The target is a metallopeptidase family protein from a Chloroflexota bacterium.

Target sequence: MPLRLDRDEFEKMVSLALDELPDWVREHMNNVAVTLALWPSREQLDSVGARHRGSLLGLYEGIPLTRRGRGYYLTPPDRITLFQRPLERHAGSRSHLVELIRDTIVHEVAHHFGLSDDHLRELNR

Starting nanobody (VHH), numbered sequentially along the chain: DVQLVESGGGLVHPGGSLRLSCAASGRTFGIVLMGWFRQAPGKDREFVAAIMWLSGRTYYADSVQGRFTISRDNDKNSVYLQMNSLKPEDTAVYYCAALARLPVRGAYLVEEYWGRGTQVTVSS

Predicted complex (target, then binder):
């Protein structure tokens, strides 16, 4: 039976995952916002070549420098979007969901900053 | 692509034990978790157990907690399900499943892979 959490319950799972992030991930997230969406948009799916919306669990995106009259000139904040329904689809329990959210964040940060899967294995030990 | 082959199913009396095996081949480097699901006739497929491939952390459905144990052998790209104290309600086709990441930068993009299933029957 797939998990189907309300927004508040899912947010609690995300908070638990954030609390369990390794220190090296936290150090790389000072200018990275975590946002939530139920499903990826068509534009987000197209941007990564995903064939269906249930396969995209997380997405790392930059914010364009040209947005409005804000003072973002040199170092705009990046964004990790977590997709609730895809994550719930692939998790078998709430504790499994927290681990999958954590793994999604860790991998998106690691690959954005150029860390390999072998390096991740060493860090997660 | 990942191919999954289950084995170890069969007929057993209540209280008995079986050990299921699942071997993964192909593009196994991207596997992030493997697990077992089951489907009894006329029911939805349900989660049984999962193991996170790198950390080795395990997760179980409440109905099997304490009776079933999932384990892995990374050298053989295999997972096992030790099923003890079997009950008639454990009768089902058991499917091995894997979740694998695609190598797309900036995205946690996954594909699911499924075995053909192996029958487990618990009956007097």

All structures and binding outcomes here are computed predictions, not measurements.

Q: Is Leu54Asp, in the binder's CDR2, tolerated without loss of predicted affinity?

A: Yes, and predicted affinity even improves. Leu54 only packs against Arg121, on a target helix. Aspartate keeps that packing and adds a salt bridge. This charge pairing probably explains the gain, which comes even though the binder's Arg101 loses its hydrogen bond to target His111. The design with Asp54 becomes the baseline.

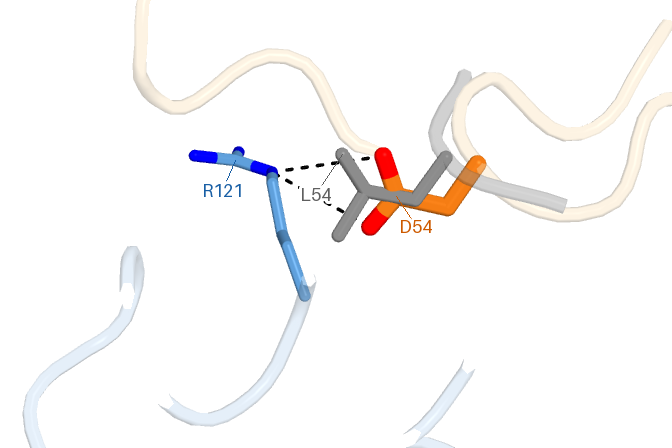
Leu54Asp beside target Arg121, with the old side chain in gray, the new one in orange and target residues in blue. Dashes in these pictures mark polar contacts in a single prediction; the description keeps to bonds found in a majority of the models.

Q: Would Val110Leu, in CDR3, help or hurt the modelled interaction with the target?

A: Hurt, badly. Val110 forms a backbone hydrogen bond with target Ser55 and nestles against Ser55, Leu57 and His90. With leucine, the binder can no longer be placed reliably. Valine is compact and favors an extended backbone, so the longer leucine may crowd the site or unsettle the pairing. The baseline keeps Val110.

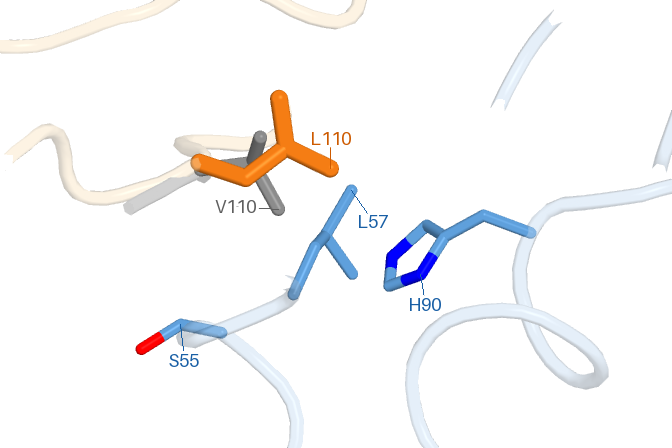
Val110Leu with target Ser55, Leu57 and His90.

Q: How do Val104Phe and Val110Leu together, both in CDR3, alter the way the binder recognises the target?

A: Predicted recognition worsens sharply. In the baseline, Val104 rests on target Val48 and Val110 on target Ser55, Leu57 and His90. The edited binder has no dependable pose. Since Val110Leu does similar damage alone, this design says little about phenylalanine at 104. Neither edit is kept.

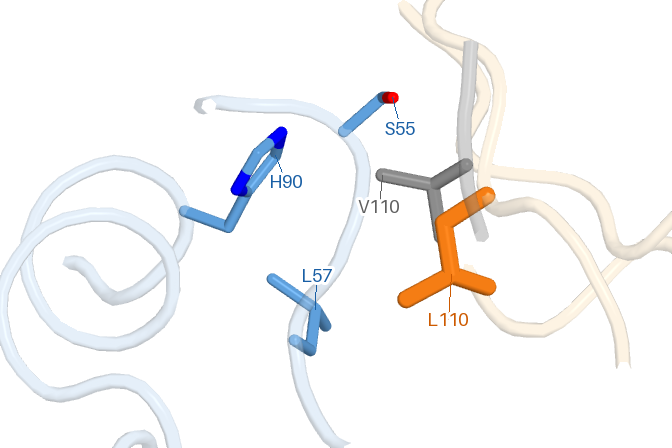
Val110Leu, one of the paired edits, near target Ser55, Leu57 and His90.

Q: Is this binder improved by Met52Arg in CDR2 together with Gly106His in CDR3?

A: It appears not; predicted binding falls steeply. Met52 lies against target Glu99, while Gly106 hydrogen-bonds, backbone to backbone, with Tyr60 on a target strand. No convincing complex emerges after the edits. Histidine might not fit where glycine approaches so closely, or arginine might disturb CDR2, but the two effects cannot be separated. The baseline stands.

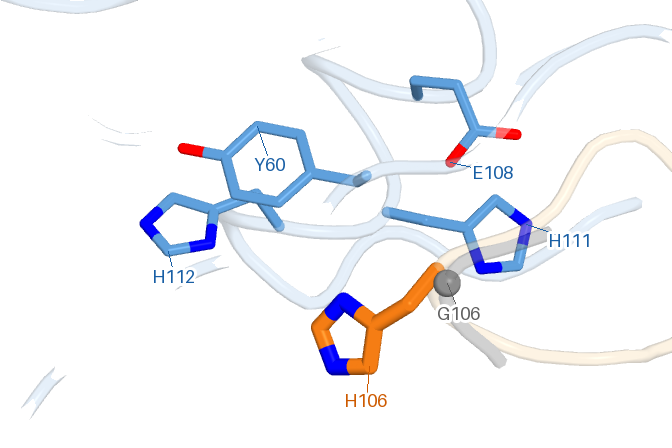
Gly106His with target Tyr60, Glu108, His111 and His112.

Q: Give me a call on Leu99Gln, in CDR3: keep, cut, or indifferent?

A: Cut; binding is predicted to be much worse. The binder's Leu99 packs against His90 on a target helix, and with glutamine its placement becomes uncertain. The two side chains are of broadly similar size, so the likely problem is a polar amide where a hydrophobic group supports the contact or the loop's shape.

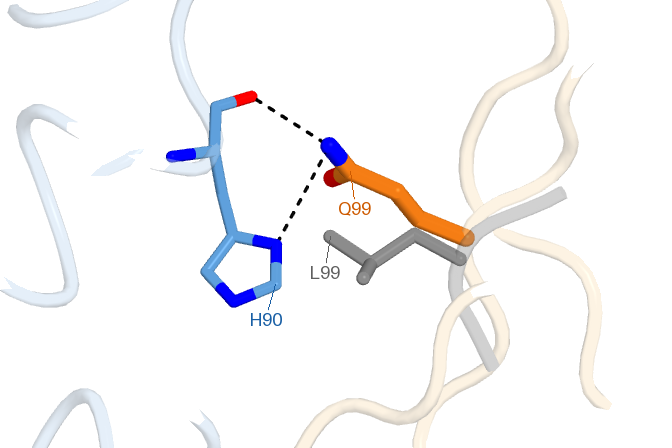
Leu99Gln next to target His90.

Q: Is Arg101Leu, in CDR3, tolerated without loss of predicted affinity?

A: No, predicted affinity drops heavily. In the baseline, Arg101 packs against and hydrogen-bonds to target His107, and forms a salt bridge with target Asp117. The leucine design yields no trustworthy pose. Leucine can supply neither the charge nor the side-chain hydrogen bond, which suggests this site needs arginine's polar tip. Arg101 stays.

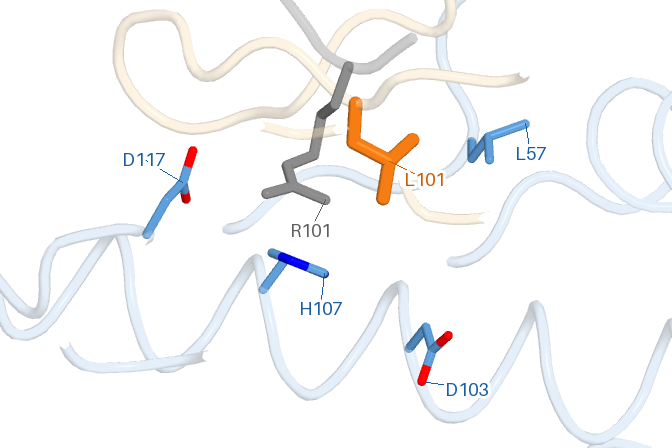
Arg101Leu among target Leu57, Asp103, His107 and Asp117.

Q: Would Ser55Asp, in the binder's CDR2, help or hurt the modelled interaction?

A: Hurt, and by a wide margin. The binder's Ser55 only grazes target Glu99, and aspartate puts a negative charge next to that glutamate. Repulsion is the likely cause. An acid suits neighboring position 54, which faces an arginine, but here it meets another acid. The edit is dropped.

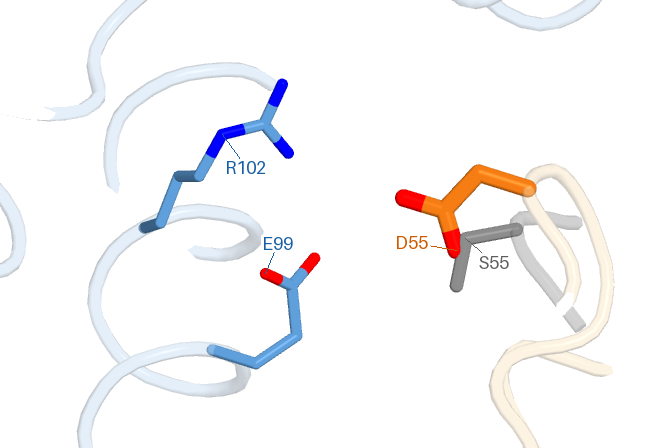
Ser55Asp on the binder, near target Glu99 and Arg102.

Q: How does Tyr59Thr, in CDR2, alter the way the binder recognises the target?

A: Predicted recognition improves. Tyr59 leans on target Ser95 and His96. The smaller threonine packs against Gly92 and Ser93 in the adjoining target loop and hydrogen-bonds to Ser93 and His96.

Other contacts shift too. The binder's Met52 now packs on target His96, its Arg57 backbone hydrogen-bonds to the same histidine, and its Ser55 hydrogen-bonds to target Glu99. Binder residues Phe47, Asp54 and Val104 lose packing against target Gly92, Arg121 and Val48, respectively. Removing the bulky ring may let CDR2 settle more closely around His96. Thr59 joins the baseline.

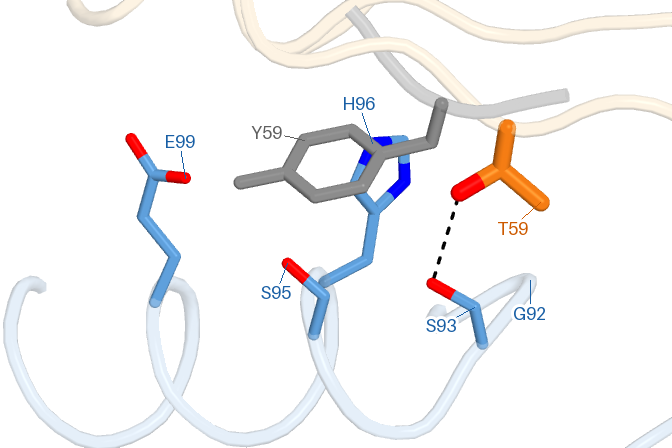
Tyr59Thr with target Gly92, Ser93, Ser95, His96 and Glu99.

Q: Is this binder improved by Arg57Lys, in CDR2?

A: It appears not; predicted binding is about the same. Lysine reproduces both of arginine's contacts, a salt bridge with target Glu99 and a backbone hydrogen bond to target His96. A long, positively charged side chain seems sufficient here. With nothing gained, the baseline retains Arg57.

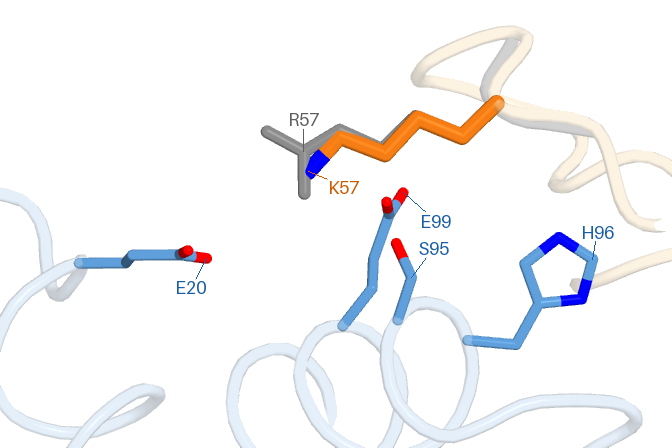
Arg57Lys with target Glu20, Ser95, His96 and Glu99.

Q: What is the call on Leu109Glu, in CDR3: keep, cut, or indifferent?

A: Cut; predicted binding worsens. Leu109 packs against target Ala50, Ser55 and Leu56. Glutamate still touches all three and adds hydrogen bonds to target Ser55 and the backbone of target Arg51. Elsewhere, the binder's Phe29 and Arg57 gain packing on target Asp117 and Glu99, respectively. These additions do not explain a loss. One possibility is that stripping water from a carboxylate beside alanine and leucine costs more than the new bonds repay.

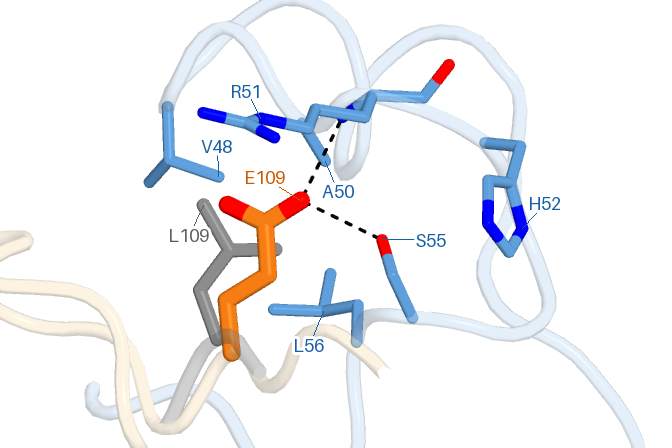
Leu109Glu with target Val48, Ala50, Arg51, His52, Ser55 and Leu56.

Q: Are Tyr108Ile and Leu109Glu, adjacent in CDR3, tolerated together without loss of predicted affinity?

A: No, the predicted loss is large. The backbone of Tyr108 hydrogen-bonds to target Leu57, Gly58 and Glu108. The residue also packs against target Leu57, Gly58, Asp103, Thr104 and His107, and hydrogen-bonds to Asp103. Isoleucine preserves the backbone bonds and adds packing on Glu108, but gives up Asp103 and the packing on Gly58.

Glu109 makes the same hydrogen bonds as before but no longer packs on target Leu56, and the binder's Thr59 loses its packing on target Gly92. The pair fares worse than Leu109Glu alone, suggesting that isoleucine adds to the cost in this setting. Both edits are discarded.

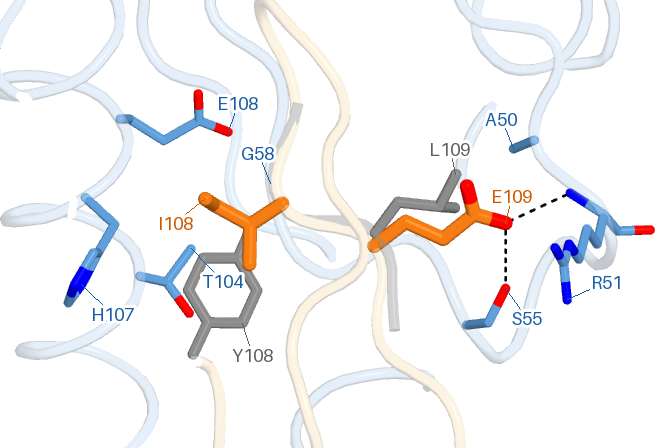
Tyr108Ile and Leu109Glu with target Ala50, Arg51, Ser55, Gly58, Thr104, His107 and Glu108.

Q: Would Gly30Asn in CDR1, combined with Tyr108Leu in CDR3, help or hurt the modelled interaction?

A: Hurt, considerably. Position 30 stays peripheral: glycine skims target Arg121, and asparagine skims both Arg121 and Asp117. Leu108 holds tyrosine's backbone bonds but loses target Asp103 and the packing on target Gly58. The binder's Thr59 also loses its hydrogen bond to target His96, while its Val104 regains target Val48. The contacts point toward position 108, though neither edit is tested alone. The baseline is unchanged.

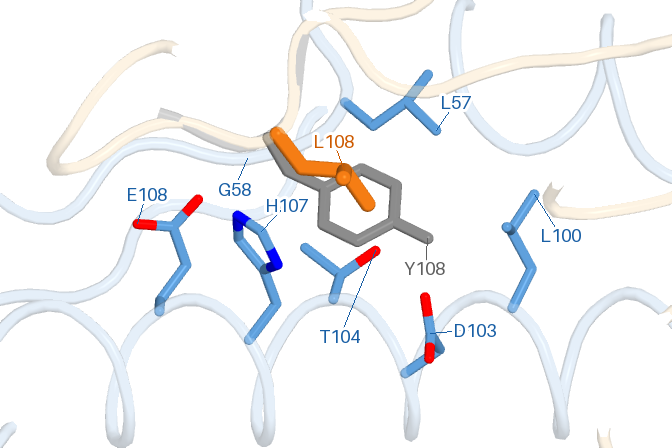
Tyr108Leu with target Leu57, Gly58, Leu100, Asp103, Thr104, His107 and Glu108.

Q: How does Tyr108Ile by itself alter the way the binder recognises the target?

A: Predicted recognition is far poorer. Isoleucine again keeps the backbone bonds and packs against target Leu57, Thr104, His107 and Glu108, and the binder's Val104 returns to target Val48. However, the hydrogen bond to target Asp103 and the packing on Asp103 and Gly58 are gone. This baseline seems to depend on the reach of tyrosine's ring and hydroxyl, and Tyr108 stays for now.

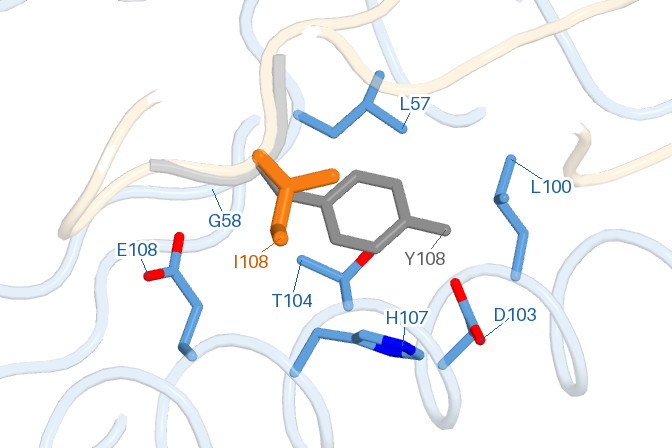
Tyr108Ile with target Leu57, Gly58, Leu100, Asp103, Thr104, His107 and Glu108.

Q: Is this binder improved by Leu33Asn in CDR1 together with Tyr108Ile in CDR3?

A: It appears so; predicted binding improves. Leu33 scarcely reaches target His90, whereas asparagine hydrogen-bonds to target His96. The binder's framework residue Phe47 now packs against target Gly92, Ser93 and His96. In exchange, the binder's Met52 and Arg57 lose their packing and backbone bond, respectively, to His96, and its Ser55 loses the hydrogen bond to target Glu99.

Ile108 makes the same contacts as in the previous design, so the turnaround traces to adding Asn33, perhaps because it reseats the binder around His96. Asn33 is not tested alongside Tyr108, so whether isoleucine helps or is merely tolerated is unknown. Both edits enter the baseline.

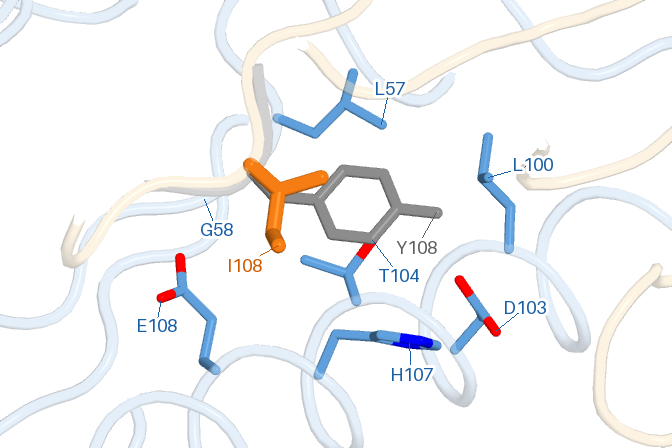
Tyr108Ile, here paired with Leu33Asn, among target Leu57, Gly58, Leu100, Asp103, Thr104, His107 and Glu108.

Q: Give me a call on Ser55His in CDR2 plus Arg101Ala in CDR3: keep, cut, or indifferent?

A: Cut; modelled binding is much weaker. The binder's Ser55 only brushes target Arg102, while histidine hydrogen-bonds to target Arg102 and Asp103 and packs against Asp103 and Asn124. The binder's Asp54 also escapes the like charge of Asp103, and its Ala107 gains a backbone bond to target Glu108.

Against that, Arg101 in this baseline forms a salt bridge with target Asp103 and both packs on and hydrogen-bonds to target His107, whereas alanine makes no lasting contact. Losing arginine is the likelier cause, in line with Arg101Leu, although the edits are not separated here.

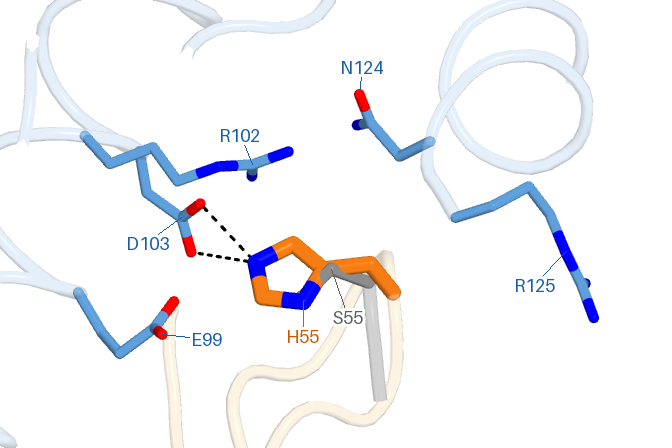
Ser55His on the binder, with target Glu99, Arg102, Asp103, Asn124 and Arg125.

Q: Is Ala107Leu, in CDR3, tolerated without loss of predicted affinity?

A: No, predicted affinity falls a long way. Ala107 sits against target Val48, between binder residues 106 and 108, whose backbones pair with the target strand. With leucine, no credible bound arrangement is found. The space probably fits a methyl group but not a larger, branched side chain. Ala107 stays.

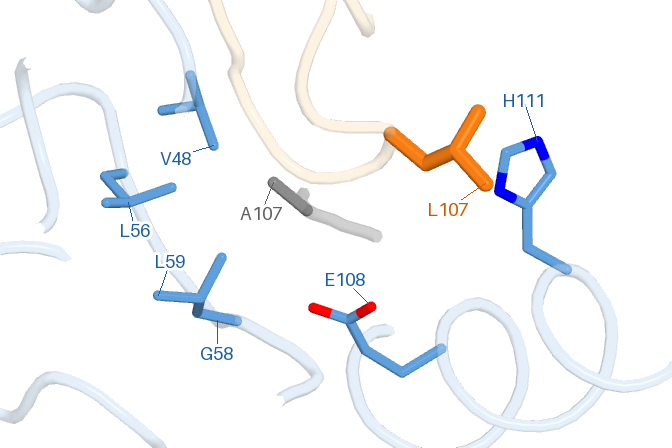
Ala107Leu laid onto the baseline's pose, with target Val48, Leu56, Gly58, Leu59, Glu108 and His111.

The best design overall carries Leu33Asn, Leu54Asp, Tyr59Thr and Tyr108Ile. It is predicted to bind far better than the starting nanobody, and its interface is modelled with confidence.

Final sequence: DVQLVESGGGLVHPGGSLRLSCAASGRTFGIVNMGWFRQAPGKDREFVAAIMWDSGRTTYADSVQGRFTISRDNDKNSVYLQMNSLKPEDTAVYYCAALARLPVRGAILVEEYWGRGTQVTVSS

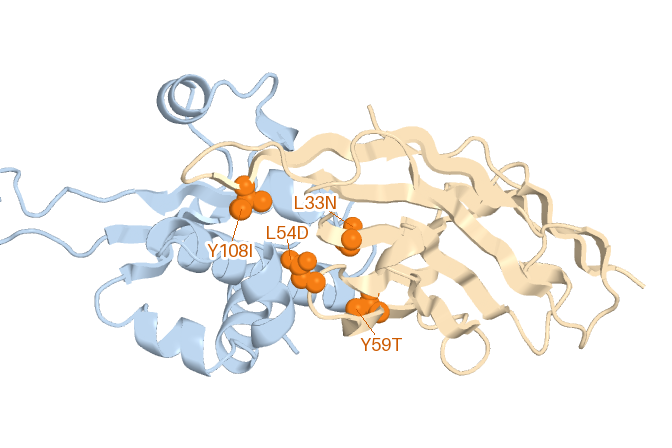
The whole final complex, with the target in pale blue, the binder in pale orange and side chains that differ from the start as orange spheres.

The predictions favor a CDR3 whose residues 106, 108 and 110 pair by backbone with target Tyr60, Gly58, Leu57 and Ser55. Along it, they favor keeping Gly106, a small Ala107 against target Val48, and a compact Val110. Hydrophobic leucines suit binder positions 99 and 109, facing target His90 and the Ala50 and Leu56 patch, respectively. Binder position 108 takes tyrosine, or isoleucine when Asn33 is present.

On the target's helices, the predictions favor matched charges: binder Arg101 toward Asp103 and His107, Asp54 toward Arg121, and arginine or lysine at 57 toward Glu99. Around target His96, they favor modest polar side chains, Asn33 and Thr59, with framework Phe47 packing alongside.

They disfavor extra bulk at binder positions 107 and 110, glutamine at 99, glutamate at 109, aspartate at 55, and trading Arg101 for a nonpolar residue.